# Nanobody substitutions at the interface with an EthD domain-containing protein

The target was an EthD domain-containing protein from Actinomycetes. Its modelled binding site combined a helical surface, partly hydrophobic and partly charged, with neighbouring strands.

Target sequence: MSVKIVALITSKSELSRDEFLRYWNVEHPEYVWKLPELERYVQNPAIEHRTEWAYDGMAELWFPSVAAVAQAFASPEADAVREHEEEFIGDITWFLASESEIVPV

Starting nanobody (VHH, 117 residues): QWQLVESGGGLVQAGGSLRLSCTASGFIFRFYDMGWYRQTAGNEREWVAFISTKGSTKYADSVKGRFTISRDNAKNTVYLQMNSLKPEDTAVYYCAAQLGMGLILSWGQGTPVTVSS

Predicted starting complex, target first:
């Protein structure tokens, strides 16, 4: 069954919001799409709010299995992803998830 | 090729201390969380300790206050300082490179630890 990485990220403190989004939205996808077996990739930038959010954004990456995630993140392509992340990410926390769509009855 | 090599195991008297080391090669060490596990004959590997890329740590209840995990990214090495050792700590100890608590990417070959009474 398909699995999803949910990654919660913050920007490096020295970057402006525009600089962070340039790295993440514009530059980062070319690295992420090279990951073996990646099926879908969605970025969720946090929207502006009066109170600071705990995170600056959330990324979702879909793979066909847990084994595919392990292969992808033991690959040289994952090293390139992580090296690019060092230019703009302050903190990153992530977990594997499955989806349950809750529809109205 | 990813390699993890443990060292520092051996025979020690109860109440004694050992420091295990695990040196990594073939991947960029600073990008991965690390863990220590142990296994006795006929049993599954048991989680012992975890350290994140940023140095945040977690411990199994059986070792809290006695064991300390640490890492040195400049040396590509994770450590397990084991104090106040008990005979129940006798096992083969393995390090692991991992993503979070649940996804193991690579295992070491293990280092045996024997705690005599």
């Amino acid at each position: 069954m398909s699995v999803k990485i949910v990654a919660l990220i913050t920007s490096k403190s020295e970057l402006s919001r525009d600089e962070f989004l340039r790295y993440w939205n514009v530059e980062h996808p070319e690295y992420v799409w090279k990951l073996p077996e990646l099926e879908r990739y969605v970025q969720n930038p946090a929207i502006e709010h009066r109170t600071e959010w705990a995170y600056d954004g959330m990324a979702e990456l879909w793979f066909p299995s847990v084994a595919a995630v392990a292969q992808a993140f033991a690959s040289p392509e994952a090293d390139a992803v992580r090296e690019h992340e060092e230019e703009f990410i302050g903190d990153i926390t992530w977990f594997l998830a499955s989806e349950s769509e809750i529809v109205p009855v | 090729q990813w390699q993890l090599v443990e060292s520092g195991g051996g025979l020690v008297q109860a109440g004694g201390s050992l420091r295990l080391s695990c040196t990594a090669s073939g991947f960029i060490f600073r990008f991965y969380d690390m863990g220590w596990y142990r296994q006795t004959a006929g049993n599954e590997r048991e989680w012992v300790a975890f350290i994140s890329t940023k140095g945040s740590t977690k411990y199994a209840d059986s070792v809290k206050g006695r064991f300390t995990i640490s890492r040195d990214n400049a040396k590509n090495t994770v450590y397990l300082q084991m104090n106040s050792l008990k005979p129940e700590d006798t096992a083969v100890y393995y390090c692991a490179a991992q993503l979070g608590m649940g996804l193991i990417l690579s295992w070491g070959q293990g280092t045996p630890v024997t705690v005599s009474s």

All structures and binding outcomes described here were computed, and none was measured. Residues are numbered sequentially along each chain, without an antibody numbering scheme. Each round modified the best design so far, termed the reference, and was judged against it.

## CDR1 and the CDR3 contact at position 99

In round 1, the F31K/L99T variant showed poorer predicted recognition of the target than the starting reference. In CDR1, Phe31 had rested against target Asp79, Arg82, Glu83 and Glu86, with a backbone hydrogen bond to Arg82. In CDR3, Leu99 had contacted target Phe73 and Trp94. The variant could not be placed reliably, and neither substitution could be blamed individually.

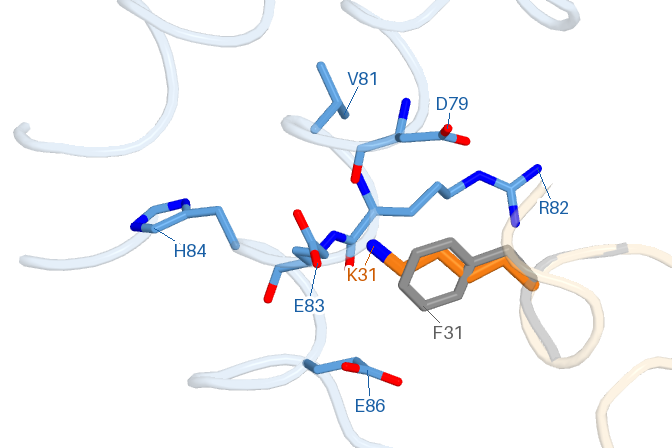
F31K laid onto the earlier pose near target Asp79, Arg82, Glu83 and Glu86, with the old side chain gray, the new one orange and target residues blue. Throughout, dashed lines are the polar contacts of just the one model drawn; the description keeps to bonds found in a majority of the models.

In round 2, L99D was predicted to roughly preserve affinity, and the reference was unchanged. Asp99 kept the contact with target Trp94 but lost Phe73. Binder Tyr32 gained a hydrogen bond to target Arg82 as Phe31 lost its own, and binder Met101 reached Trp94. These adjustments may have offset the loss of a hydrophobic side chain.

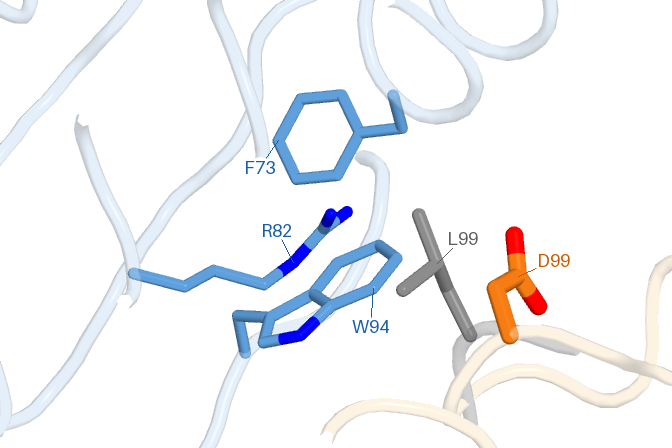
L99D with target Phe73, Arg82 and Trp94.

Round 3 introduced R30T in CDR1, a probable impairment. Arg30 had formed a salt bridge with target Glu86, and the variant yielded no dependable binding mode. Short, neutral threonine presumably could not replace a long cationic side chain beside this acidic helix.

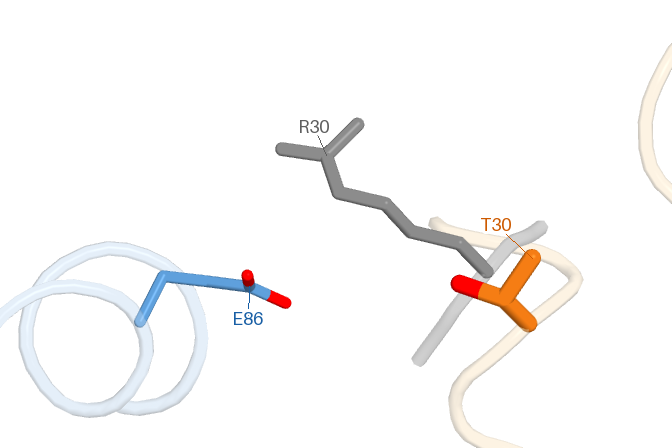
R30T with target Glu86.

## CDR3 and the neighbouring loops

For predicted binding, the CDR3 substitution L103V in round 4 was beneficial. Leu103 had contacted only target Val69, whereas Val103 lay against Val69, Ala70 and Leu96. The shorter, branched side chain appeared to fit better between helix and strand. The variant became the reference despite losing the contacts of binder Phe31 and Tyr32 with target Asp79, as well as the salt bridge from binder Lys54 to target Asp91.

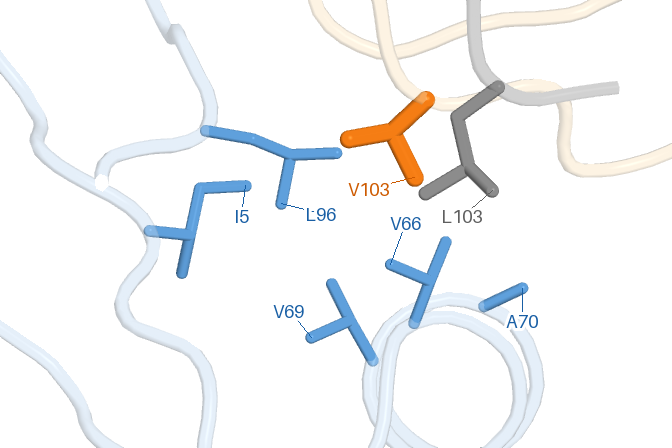
L103V with target Ile5, Val66, Val69, Ala70 and Leu96.

In the G102Q variant of round 5, modelled recognition was poorer than in the reference. Like the glycine it replaced, this CDR3 glutamine only grazed target Leu96. Binder Tyr32 recovered its hydrogen bond to target Asp79, but binder Val103 lost Leu96, suggesting that the added side chain disturbed its neighbour while contributing little itself.

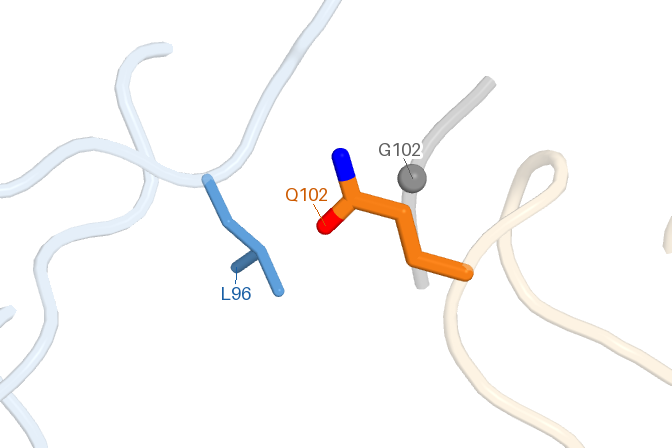
G102Q with target Leu96.

In round 6, G100I in CDR3 was predicted to reduce affinity. Ile100 settled against target Trp94, which glycine had scarcely reached, and the bond from binder Tyr32 to target Asp79 returned. However, binder Val103 exchanged target Ala70 and Leu96 for Val66. The added hydrophobic contact may thus have come at the expense of the loop's overall fit.

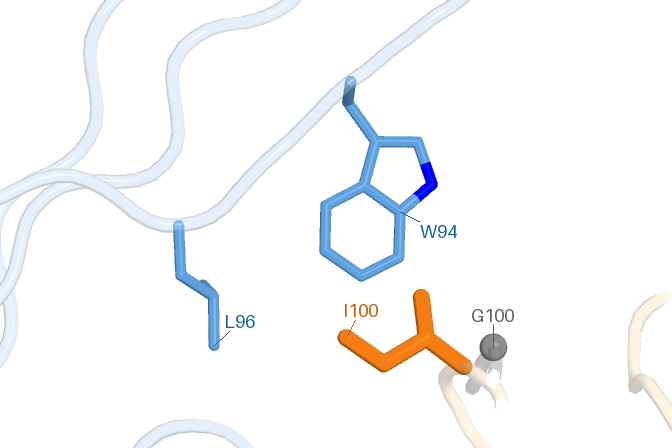
G100I near target Trp94 and Leu96, with the old binder laid onto the new pose.

Round 7 combined I28K and L99V, a probable severe impairment. In the reference, CDR1 Ile28 contacted target Asp79, while binder Leu99 now reached target Ile5 as well as Phe73 and Trp94. No reliable complex was obtained, so any benefit of placing lysine near an acidic residue could not be seen, and the two effects were inseparable.

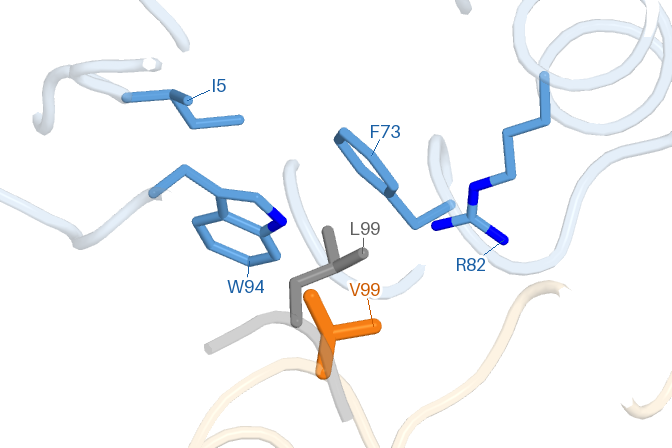
L99V with target Ile5, Phe73, Arg82 and Trp94.

For computed binding, K54R with G102W in round 8 was harmful. In CDR2, Lys54 had only brushed target Gly90 and Asp91, whereas Arg54 formed a salt bridge with Asp91. Binder Trp102 found no stable partner, and Val103 again lost target Leu96. The resemblance to round 5 suggested that position 102 was responsible, although neither substitution was tested alone.

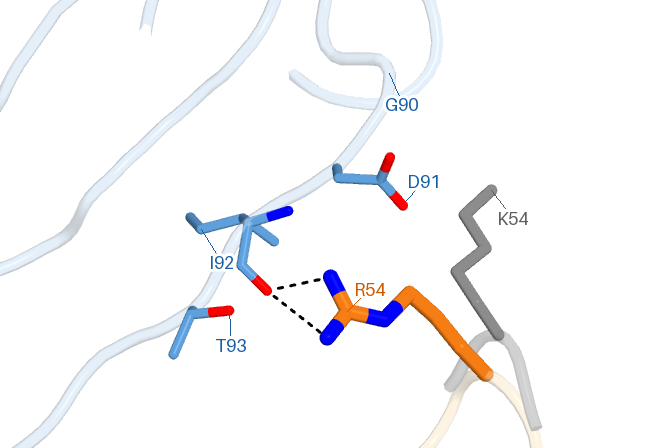
K54R with target Gly90, Asp91, Ile92 and Thr93.

In the I104M variant of round 9, predicted recognition was far poorer than in the reference. CDR3 Ile104 had made only marginal contact with target Ala70, yet the variant had no well-defined placement. The contacts did not explain this loss; isoleucine may have supported the conformation of the loop.

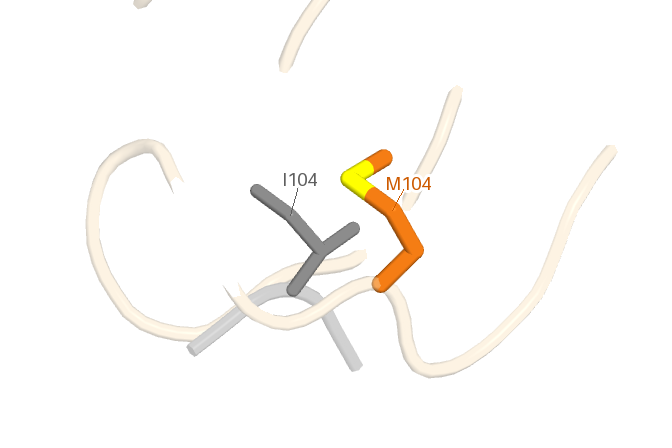
I104M, with no target residue close enough to be drawn.

## Loop contacts across the helical and strand surfaces

In round 10, F31L with G102Q was predicted to enhance affinity, and both were carried forward. Leu31 retained the contacts of phenylalanine with target Arg82, Glu83 and Glu86, including the backbone hydrogen bond. Gln102 now lay against target Leu96 and hydrogen-bonded to its backbone. Binder Arg30 added a salt bridge to target Glu83, and binder Tyr32 regained its bond to target Asp79. Because G102Q alone had been unfavourable on the same reference, Leu31 evidently helped in this pairing, perhaps by allowing both loops to settle together.

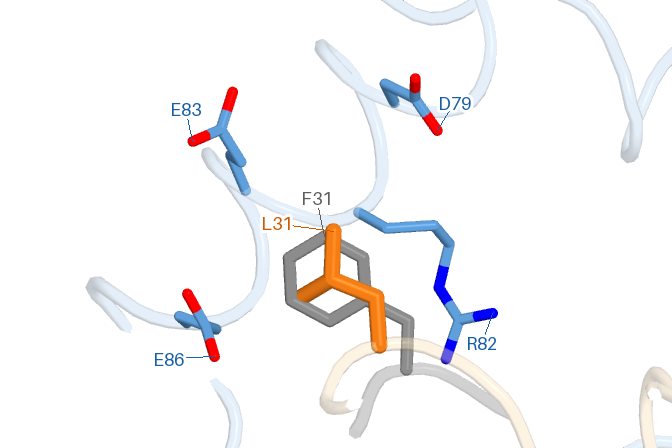
F31L with target Asp79, Arg82, Glu83 and Glu86.

Round 11 paired G100E with L105F in CDR3, a probable large impairment. Gly100 had lain at the edge of target Trp94, and Leu105 against target Ala70 and Phe73. The variant could not be positioned with confidence. Added charge at one position or added bulk at the other could have been responsible.

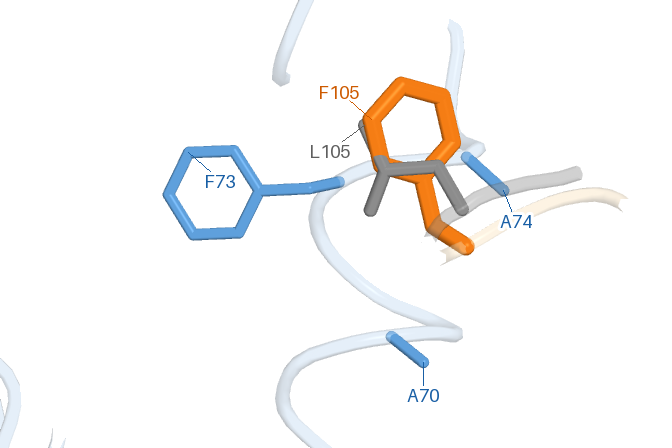
L105F with target Ala70, Phe73 and Ala74.

For modelled binding, L99V with Q102L in round 12 was very harmful. Val99 kept target Phe73 and Trp94 but no longer reached Ile5. Leu102 contacted target Phe95 and Leu96, but its side chain could not supply the hydrogen bond made by glutamine. Binder Leu31 shifted from target Glu86 to Asp79, binder Ile28 lost target Glu83, and framework Trp2 lost a hydrogen bond to the backbone of target Ala74. Extra hydrophobic contact apparently did not compensate for these combined losses.

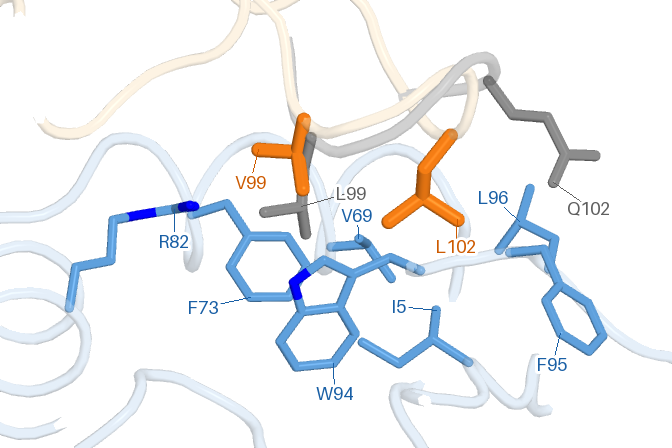
L99V and Q102L with target Ile5, Phe73, Trp94, Phe95 and Leu96.

In the R30L/Q102D variant of round 13, expected recognition fell far below that of the reference. Arg30 had formed salt bridges with target Glu83 and Glu86, and Gln102 had bonded to the backbone of target Leu96. No trustworthy complex emerged. The pair removed a positive charge and added a negative one, which plausibly suited this acidic site poorly.

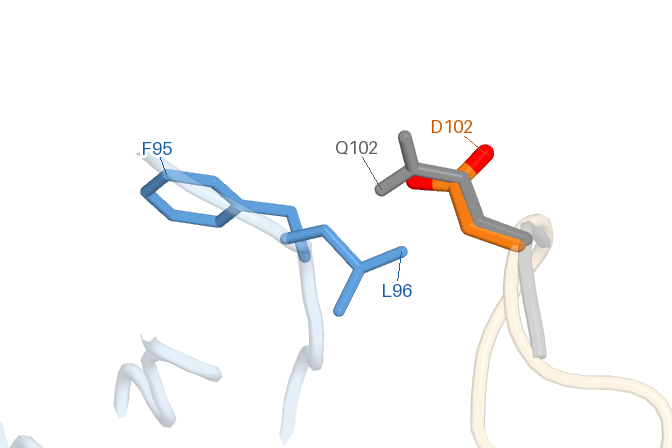
Q102D laid onto the earlier pose near target Phe95 and Leu96.

In round 14, I28V with G100D was predicted to reduce affinity sharply. Ile28 had contacted target Asp79 and Glu83, and Gly100 had lightly touched target Trp94. The variant's placement was unresolved. As in round 11, an acidic residue at position 100 accompanied a large loss, but shortening residue 28 may also have contributed.

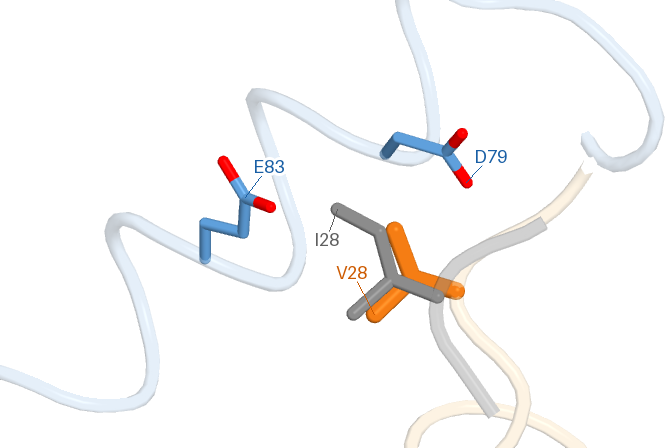
I28V with target Asp79 and Glu83.

Round 15 introduced I28N and L99M, a probable major impairment. Met99 preserved the contacts of leucine with target Ile5, Phe73 and Trp94. Asn28 replaced packing against target Asp79 and Glu83 with a hydrogen bond to Glu83. Binder Arg30 lost its salt bridge to that glutamate, while binder Leu31 gained Asp79. Competition for Glu83 was one possible cause, though a cost from methionine could not be excluded.

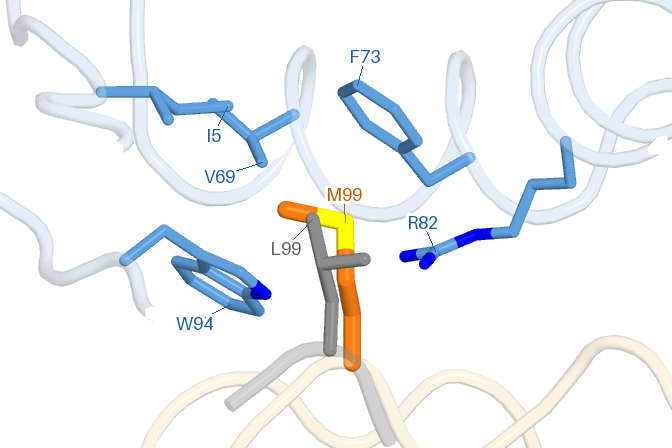
L99M with target Ile5, Val69, Phe73, Arg82 and Trp94.

## CDR1 beside the target's aromatic residues

For predicted binding, Y32H in round 16 was beneficial, and the variant became the reference. Tyr32 had hydrogen-bonded to target Asp79 and the backbone of Phe73, whereas His32 only skimmed both. Binder Leu31 gained contact with Asp79, but binder Trp2 lost its bond to target Ala74, and binder Ile28 lost target Glu83. These contacts did not readily account for the improvement.

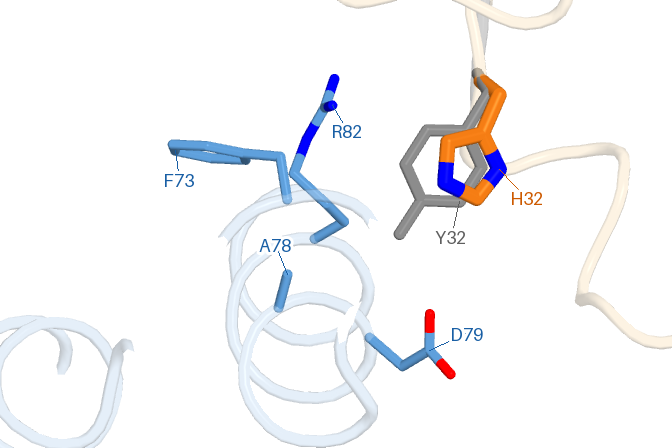
Y32H with target Phe73, Ala78, Asp79 and Arg82.

In the D33N variant of round 17, computed recognition was far poorer than in the reference. Asp33 had made slight contact with target Trp94, and Asn33 had no persistent partner. Binder His32 gained target Arg82, while binder Leu31 lost target Asp79 and Glu83. The aspartate may therefore have acted indirectly, by positioning CDR1.

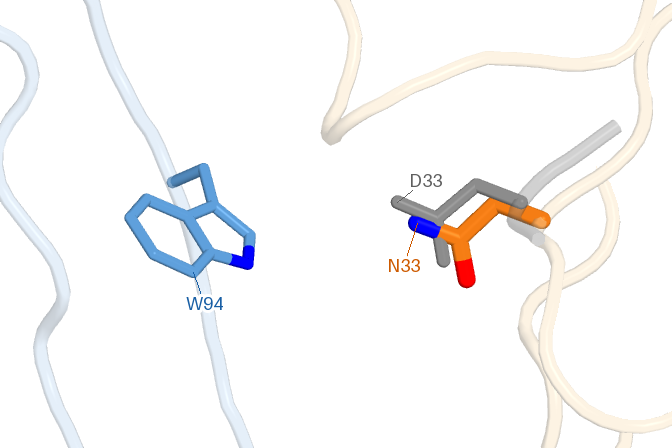
D33N with target Trp94.

## The complete interface

The best design was that of round 16, carrying F31L, Y32H, G102Q and L103V. Its predicted binding was far better than that of the starting nanobody, and its interface was modelled with confidence.

Final sequence: QWQLVESGGGLVQAGGSLRLSCTASGFIFRLHDMGWYRQTAGNEREWVAFISTKGSTKYADSVKGRFTISRDNAKNTVYLQMNSLKPEDTAVYYCAAQLGMQVILSWGQGTPVTVSS

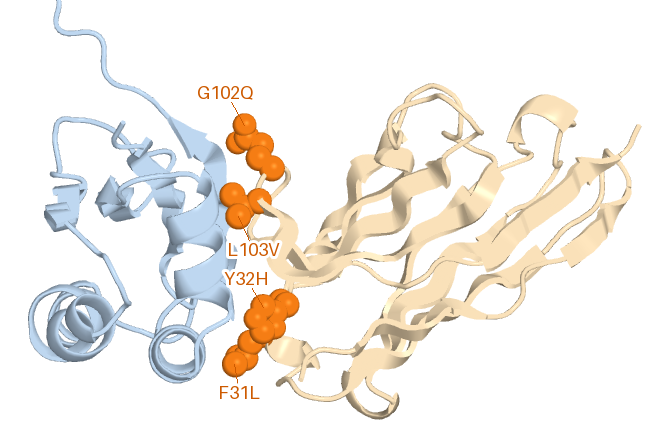
The final complex, with the target pale blue, the binder pale orange and side chains that differ from the start shown as orange spheres.

On the charged helical surface, the predictions favoured arginine at binder position 30, paired with target Glu83 and Glu86, and flanked by aliphatic Ile28 and Leu31. Histidine was preferred to tyrosine at position 32. At the margins, binder Trp2 contacted target Ala74, and binder Lys54 hydrogen-bonded to the backbone of target Ile89.

On the hydrophobic surface, they favoured aliphatic CDR3 residues: Val103 against target Val69, Ala70 and Leu96, Leu105 against target Ala70 and Phe73, and Leu99 against target Ile5, Phe73 and Trp94. Position 99 nevertheless tolerated aspartate in the starting design. Binder Gln102 supplied a hydrogen bond to the backbone of target Leu96, but was favoured only alongside Leu31.

The predictions argued against removing the charge of binder Arg30, enlarging Gly100, or altering Asp33 and Ile104, where even conservative substitutions were costly despite little direct contact. They also disfavoured variants that gained a new contact while drawing binder Val103 away from target Leu96.